# Tuning a nanobody against a cupin domain protein

The target is a cupin domain protein from Eubacteriales: MNLNNNDIIKVANIDNIDEGKEIIAMNKKFKTICFVFDVGKGLPNHTHNGYASVLVYDGSVSLEFVNGEKYELNKGDFMPFDARIEHNVIARSKSKVLVTISESLAE

The starting binder is a 124-residue nanobody: QVQLVESGGGLVQAGGSLRLSCAASRRSDLEYDEAWFRQAPGKEREFVAKIKYRGGSTTYGDSVKGRFTISRDKGKNTVYLQMDSLKPEDTAVYYCAANLDGLNLVEAEFFDYWGQGTQVTVSS

Modelled complex:
């Protein structure tokens, strides 16, 4: 059953996403975005008013928080975190990553 | 897809005010963050202001903070940029931009949809 708003409810094949970004899930509670980053590229320091996760589908990234915590993530790693803490995600090699953010504080 | 149309540009004297509008058409019920950028001749595109769809929080570029105000009328799917205390250095083409990913980023490369721009000229 298709929802009437602009939710994305369909099968996504991550292997078919080769560049840039693609929103693969969108609804009133969360969004998931697939990013393809060349080495050294990524998401600069930022926040989101809620919880988030990073799944490394291919490649490798670092996730660094402003409090100094840093995580090296490789293919298959899944890292949930409080995105209200300022952080970045930087590719250590060409990577595909799935970023999910929640909008749980919004109606 | 989101289509963005800017309006409200024009010629204004230094110290004056101007209000730009960015109307979204098609898929107007989508939740998207909207931003204003500007580009003066021979310069790189500069972040001006952003408003998040959820919660309505705002972010401003340092050069406009305190003088410009971004706001949204969700009922009209329109975002406004109120520009007060205008200076000649505010002269530029102003672009409305949007993204659907919800990330709180201000770099132009993270915005997927762009209007065609509206000229603002501030005379001394």
């Amino acid at each position: 059953m298709n929802l009437n708003n602009n939710d994305i409810i369909k099968v996504a094949n991550i292997d078919n996403i080769d560049e840039g970004k693609e929103i693969i899930a969108m609804n009133k509670k969360f969004k998931t975005i697939c990013f393809v980053f060349d080495v050294g590229k990524g998401l600069p320091n930022h926040t989101h008013n809620g919880y988030a996760s990073v799944l490394v589908y291919d490649g490798s990234v670092s996730l660094e928080f402003v409090n100094g915590e840093k995580y090296e993530l490789n293919k298959g790693d899944f890292m949930p975190f409080d995105a209200r803490i300022e952080h970045n995600v930087i590719a250590r090699s060409k990577s595909k990553v799935l970023v999910t953010i929640s909008e749980s504080l919004a109606e | 897809q989101v289509q963005l149309v800017e309006s409200g540009g024009g010629l204004v004297q230094a110290g004056g005010s101007l209000r730009l509008s960015c109307a979204a058409s098609r898929r107007s019920d989508l939740e998207y963050d909207e931003a204003w950028f500007r580009q003066a001749p021979g310069k790189e595109r500069e972040f001006v202001a952003k408003i998040k769809y959820r919660g309505g929080s705002t972010t401003y570029g340092d050069s406009v903070k305190g003088r410009f105000t971004i706001s949204r009328d969700k009922g009209k799917n329109t975002v406004y940029l109120q520009m007060d205390s205008l200076k000649p250095e505010d002269t530029a083409v102003y672009y409305c931009a949007a993204n659907l990913d919800g990330l709180n980023l201000v770099e132009a490369e993270f915005f997927d949809y762009w209007g065609q721009g509206t000229q603002v000229t501030v005379s001394s």

Residues are numbered sequentially along each chain, not by an antibody scheme.

The site spans strands and loops of the target. The binder's CDR3 loop lies against hydrophobic target residues, including I23, I33, F35 and L43, while its D101 and D112 form salt bridges with target K21. The CDR1 loop reaches target N6 and M26.

Each trial alters the best design so far, called the template. All structures and binding changes here are computed, and none has been checked by experiment.

## Trial 1: L to I at position 105

Binder L105, in CDR3, rests against target P44 and H46. What happens to binding with isoleucine here?

Prediction: It likely stays put, and the template keeps L105.

Isoleucine holds both contacts and adds target L43. This patch seems to accept either hydrophobic shape.

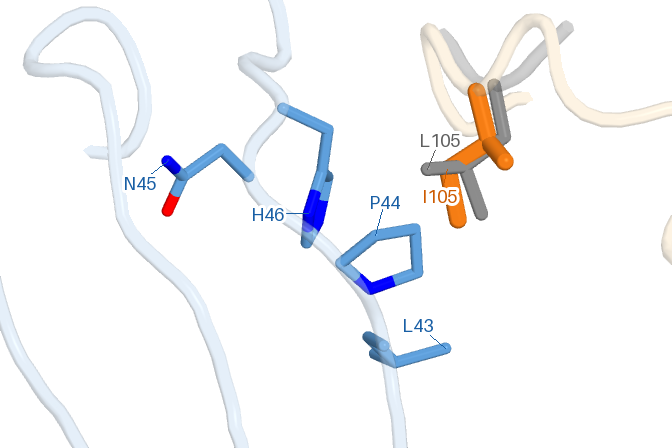
L to I at position 105 beside target L43, P44, N45 and H46, with the old side chain gray, the new one orange and target residues blue. Throughout, dashed lines are the polar contacts of just the one model drawn; some don't hold up in repeat predictions, and the text doesn't count them.

## Trial 2: G to D at position 102

Binder G102, in CDR3, only grazes target K31, H48 and I101. What verdict would you give aspartate?

Prediction: Neutral; modelled binding is flat, so G102 stays.

D102 makes a backbone hydrogen bond with target H48. Its charge finds no salt bridge, which may explain the lack of benefit.

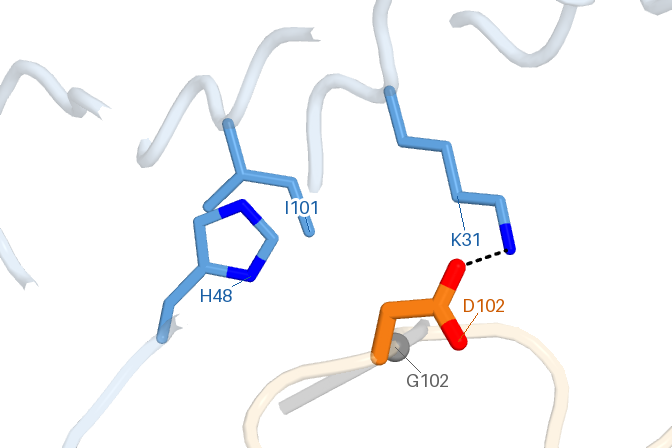
G to D at position 102, with target K31, H48 and I101.

## Trial 3: L to R at position 100

Binder L100, in CDR3, sits against target I23 and shares a backbone hydrogen bond with K31. True or false: the arginine variant would outperform the template.

Prediction: True, it is expected to bind better, and it becomes the template.

R100 keeps the backbone bond, lies along target M26 and hydrogen bonds to both the backbone and side chain of N6. Binder E31 also gains a backbone hydrogen bond with target N6 and a salt bridge with K31, although binder R54 now sits near that lysine's like charge. Arginine probably suits the spot because its long stem can pack while its tip donates hydrogen bonds.

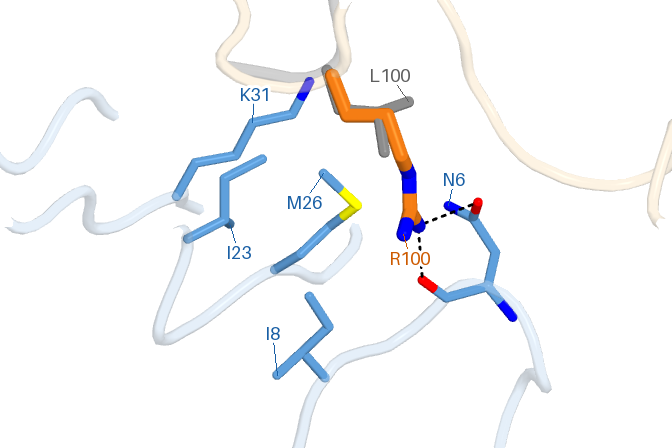
L to R at position 100, with target N6, I23, M26 and K31.

## Trial 4: E to G at position 31

Binder E31, in CDR1, has a backbone hydrogen bond with target N6 and a salt bridge with K31. With glycine here, how does the binder compare with the template?

Prediction: It is expected to bind worse, so E31 stays.

Glycine only brushes target K31, and binder R54 loses contact with target N27 and K28. The missing salt bridge is a likely cause, perhaps together with a floppier loop.

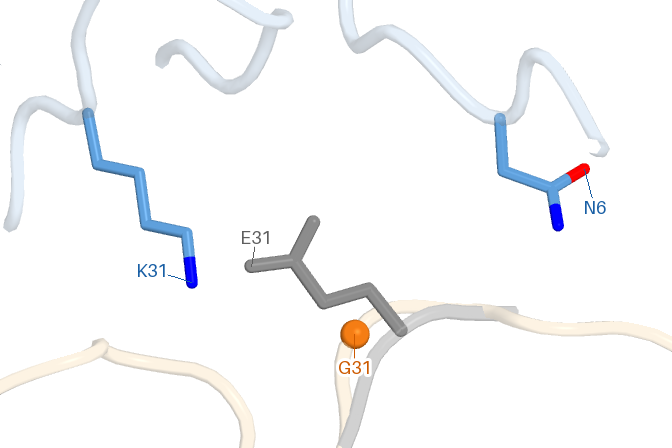
E to G at position 31, with target N6 and K31.

## Trial 5: E to Q at position 107

Binder E107, in CDR3, leans on target P44. What is the expected binding outcome with glutamine?

Prediction: Probably improved binding, and Q107 joins the template.

The substitution removes a negative charge at nearly the same size. Q107 hardly reaches target P44, and binder R54 stops packing against target K28, so the contacts do not explain the gain.

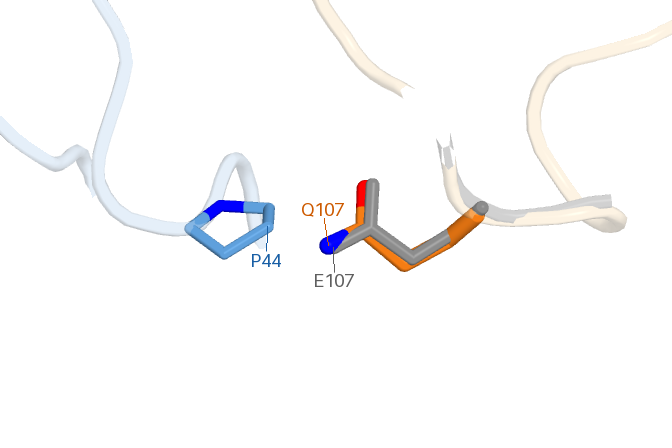
E to Q at position 107, with target P44.

## Trial 6: R to S at position 100, D to S at position 101, L to T at position 103

Binder R100 engages target N6, M26 and K31. Binder D101 pairs with target K21 and touches I23 and I33, while binder L103 nestles among target F35, L43 and I101. What happens to binding when all three become small and polar?

Prediction: It likely drops sharply, and the template stands.

The variant cannot be placed reliably on the target, so its contacts are unknown. The shorter side chains probably give up packing and polar bonds together, though no single substitution can be blamed.

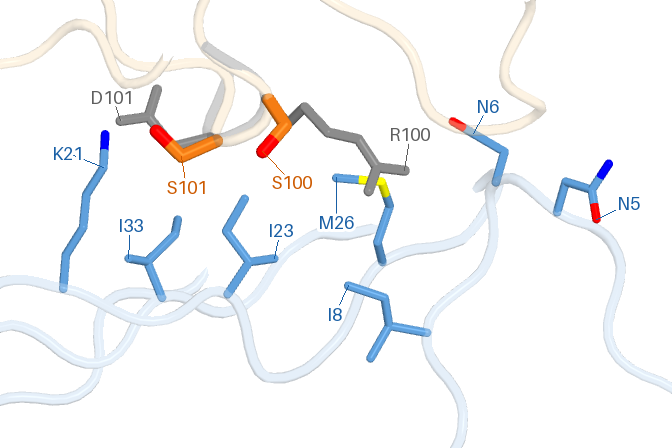
R to S at position 100 and D to S at position 101, overlaid on the template's pose with target N6, K21, I23, M26 and I33.

## Trial 7: L to I at position 30, N to S at position 99, R to L at position 100

Binder L30, in CDR1, rests on target N5 and N6. In the binder's CDR3, N99 skims target K21, and R100 holds target N6, M26 and K31. What verdict would you give this combination?

Prediction: Unfavourable; modelled binding goes down, and none of the three is kept.

I30 still meets target N6, and S99 still skims K21. L100 keeps its backbone bond but turns to target I23, and binder E31 loses its bonds with target N6 and K31. Undoing the network from trial 3 is a plausible cause, though the other substitutions may contribute.

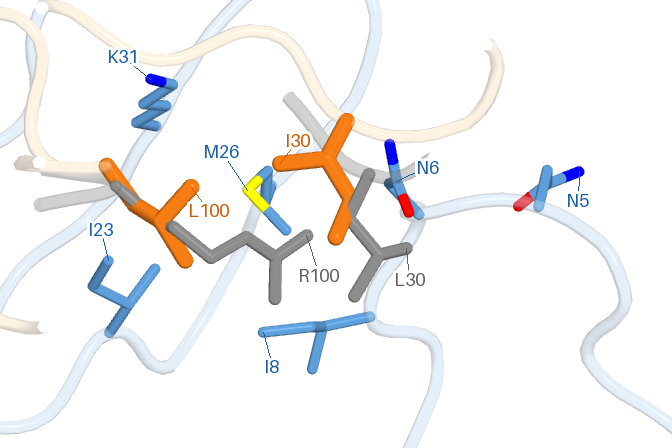
R to L at position 100 and L to I at position 30, with target N5, N6, I23, M26 and K31.

## Trial 8: S to T at position 28

Binder S28, in CDR1, makes no lasting contact with the target. True or false: the threonine variant would outperform the template.

Prediction: False, the two would likely tie, so S28 stays.

T28 is no more engaged, and its extra methyl group presumably has nothing on the target to press against.

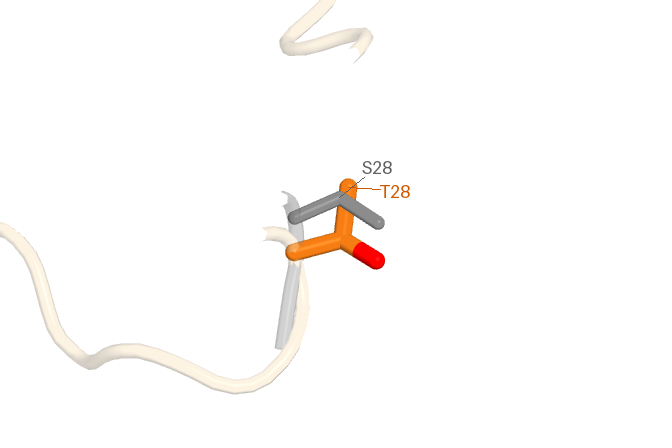
S to T at position 28, with no target residue near enough to draw.

## Trial 9: R to L at position 100

Binder R100 hydrogen bonds to target N6, lies along M26 and shares a backbone bond with K31. With leucine as the only substitution, how does the binder compare with the template?

Prediction: It is expected to bind worse, and R100 remains.

Leucine keeps the backbone bond and returns to target I23. Binder positions 100 and 31 both lose their hydrogen bonds with target N6, and a new backbone bond there from binder D29 apparently cannot compensate. This mirrors trial 3 and supports a role for arginine's polar tip.

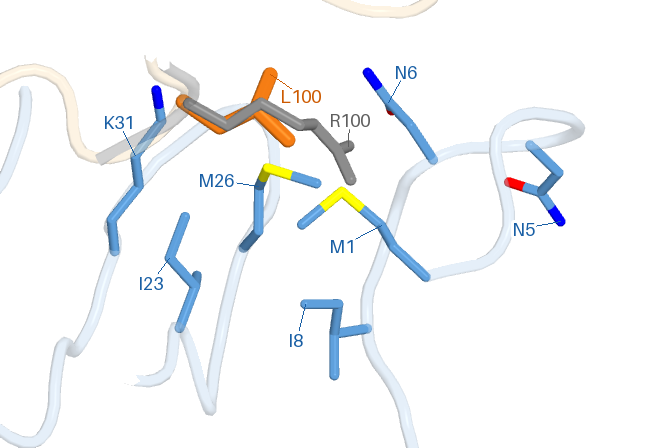
R to L at position 100, with target N6, I23, M26 and K31.

## Trial 10: L to V at position 30

Binder L30 lies against target N5 and N6. What is the expected binding outcome with valine?

Prediction: Probably diminished binding, so the template keeps L30.

Valine, one carbon shorter, only grazes the two asparagines. Reach seems to matter here, even against polar neighbours.

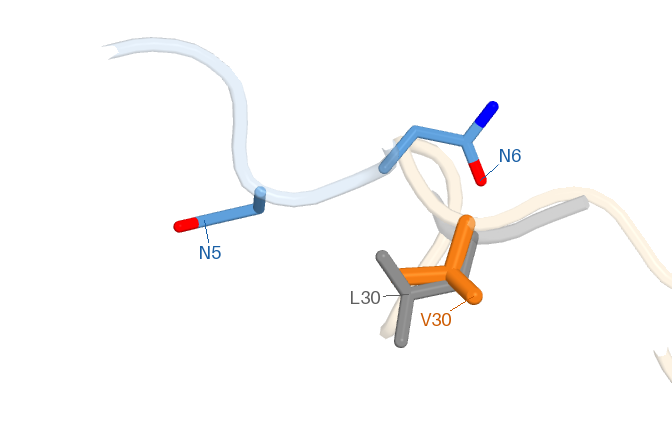
L to V at position 30, with target N5 and N6.

## Trial 11: R to K at position 27, L to W at position 103, L to P at position 105

Binder R27, in CDR1, brushes target N5. Binder L103 contacts target F35, L43 and I101, and binder L105 contacts target P44 and H46. What happens to binding in this variant?

Prediction: It likely falls a long way, and the template is unchanged.

The nanobody adopts a different pose. K27 has no stable contact, W103 meets target H46 and I101, and P105 retains only target H46. Tryptophan may be too bulky, or proline may distort CDR3, but the trial cannot separate these effects.

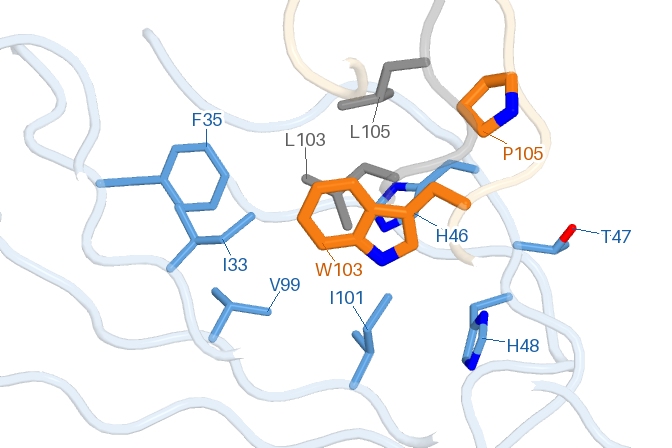
L to W at position 103 and L to P at position 105, with target I33, F35, H46 and I101.

## Trial 12: S to T at position 28, K to M at position 52, L to I at position 103

Neither binder S28 nor K52, in CDR2, touches the target consistently. Binder L103 sits among target F35, L43 and I101. What verdict would you give these three substitutions?

Prediction: Favourable; modelled binding goes up, and all three enter the template.

T28 and M52 still lack stable target contacts, while I103 settles against target I33 and I101. Binder R54 gains packing with target K31 and a backbone hydrogen bond with S104, but loses a salt bridge with target E103. Binder L105 replaces F110 against target L43, and binder N104 loses a hydrogen bond to target T47.

Isoleucine may fit the hydrophobic strands better, or removing the charge at position 52 may help near target lysines. Only T28 has been tried alone, with no clear effect, so the credit is unresolved.

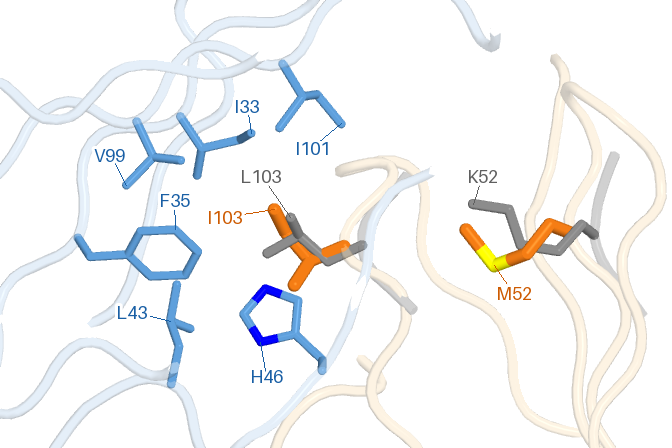
L to I at position 103 and K to M at position 52, with target I33, F35, L43 and I101.

## Trial 13: R to Y at position 54

Binder R54, in CDR2, hydrogen bonds with target N27 and S104 and lies against K31 despite their like charges. True or false: the tyrosine variant would outperform the template.

Prediction: False, it would likely underperform, so R54 stays.

Y54 merely brushes target K28, and binder E31 switches its salt bridge from target K31 to K28. Arginine's hydrogen bonds and packing appear to outweigh any repulsion.

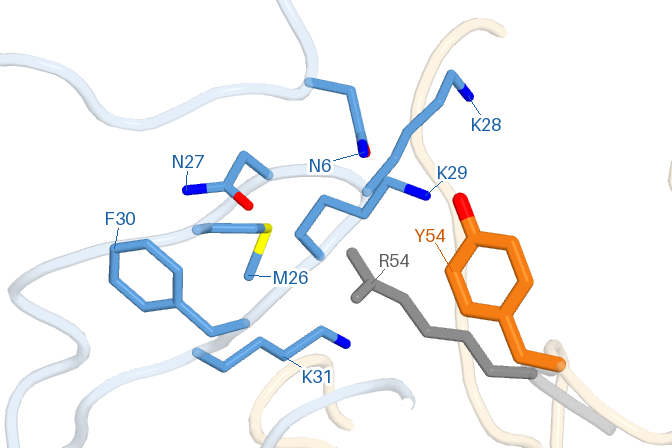
R to Y at position 54, with target N27, K28 and K31.

## Trial 14: D to Y at position 101

Binder D101 forms a salt bridge with target K21 and touches I23 and I33. With tyrosine here, how does the binder compare with the template?

Prediction: It is expected to bind far worse, and D101 is retained.

Y101 presses against all three residues but cannot form the salt bridge. Binder E109 gains a backbone hydrogen bond with target K21, while binder E31 and R54 lose contacts with target K31. Extra packing seems a poor replacement for the charge pair.

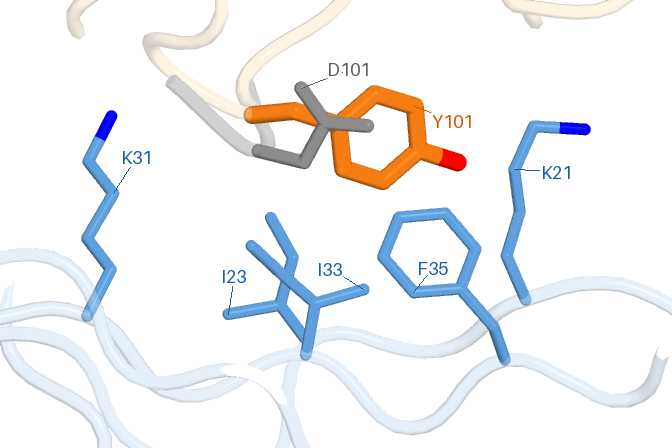
D to Y at position 101, with target K21, I23 and I33.

## Trial 15: R to F at position 100

Binder R100 links target N6, M26 and K31. What is the expected binding outcome with phenylalanine?

Prediction: Probably greatly diminished binding, so R100 stays.

F100 keeps the backbone bond with target K31 but lies against K21 and I23. Binder D29, L30 and E31 each lose a contact with target N5 or N6. Like leucine, phenylalanine has no side-chain hydrogen bond to offer that loop, which probably loosens CDR1 too.

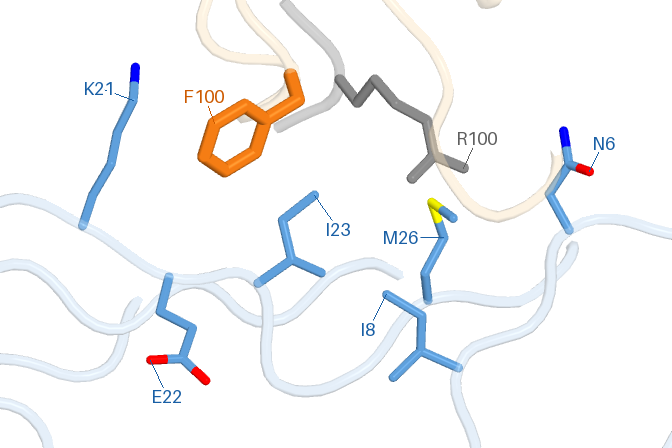
R to F at position 100, with target N6, K21, I23 and M26.

## Trial 16: D to Y at position 33, G to N at position 102, D to Y at position 112

Binder D33, in CDR1, grazes target K31, and binder G102 skims target K31, H48 and I101. Binder D112, in CDR3, forms a salt bridge with target K21. What happens to binding when all three change?

Prediction: It likely goes down steeply, and none is carried forward.

No dependable pose emerges. Losing the salt bridge with target K21 is a reasonable suspect, but added bulk at the other positions could also matter.

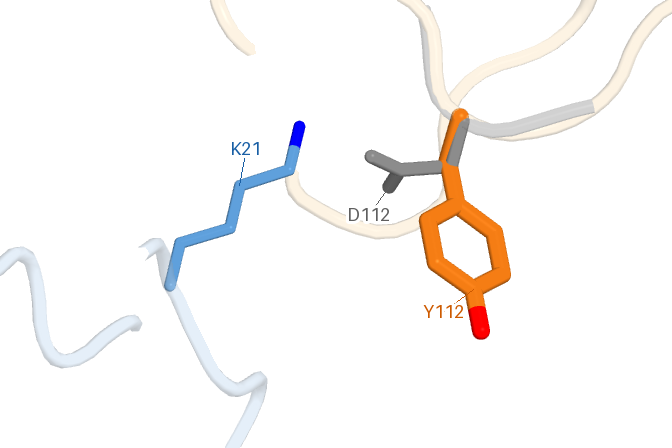
D to Y at position 112, overlaid on the template's pose with target K21.

## The final design

The best design is the template from trial 12: QVQLVESGGGLVQAGGSLRLSCAASRRTDLEYDEAWFRQAPGKEREFVAKIMYRGGSTTYGDSVKGRFTISRDKGKNTVYLQMDSLKPEDTAVYYCAANRDGINLVQAEFFDYWGQGTQVTVSS

It carries S to T at position 28, K to M at position 52, L to R at position 100, L to I at position 103 and E to Q at position 107. It is predicted to bind far better than the start, with a confidently modelled interface.

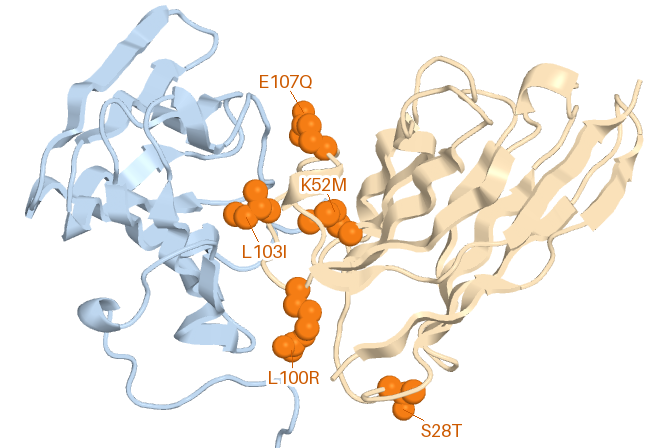
The final complex, with the target pale blue, the binder pale orange and side chains that differ from the start as orange spheres.

## What this target wants from a binder

The predictions favour a polar network around target N6 and K31. Arginine at binder position 100 is preferred to leucine or phenylalanine, supported by glutamate at 31, leucine's reach at 30 and arginine at 54.

They also favour negative charge facing target K21. The evidence is direct for binder D101 and only suggestive for D112.

On the hydrophobic patch, the favoured designs use medium aliphatic side chains: isoleucine at binder position 103, whose gain comes together with M52 and T28, and leucine or isoleucine at 105. Glutamine is preferred to glutamate at 107, for unclear reasons.

The predictions argue against trading charged contacts for aromatic bulk, trimming CDR1's contact side chains, shrinking several CDR3 residues at once, or combining tryptophan at 103 with proline at 105.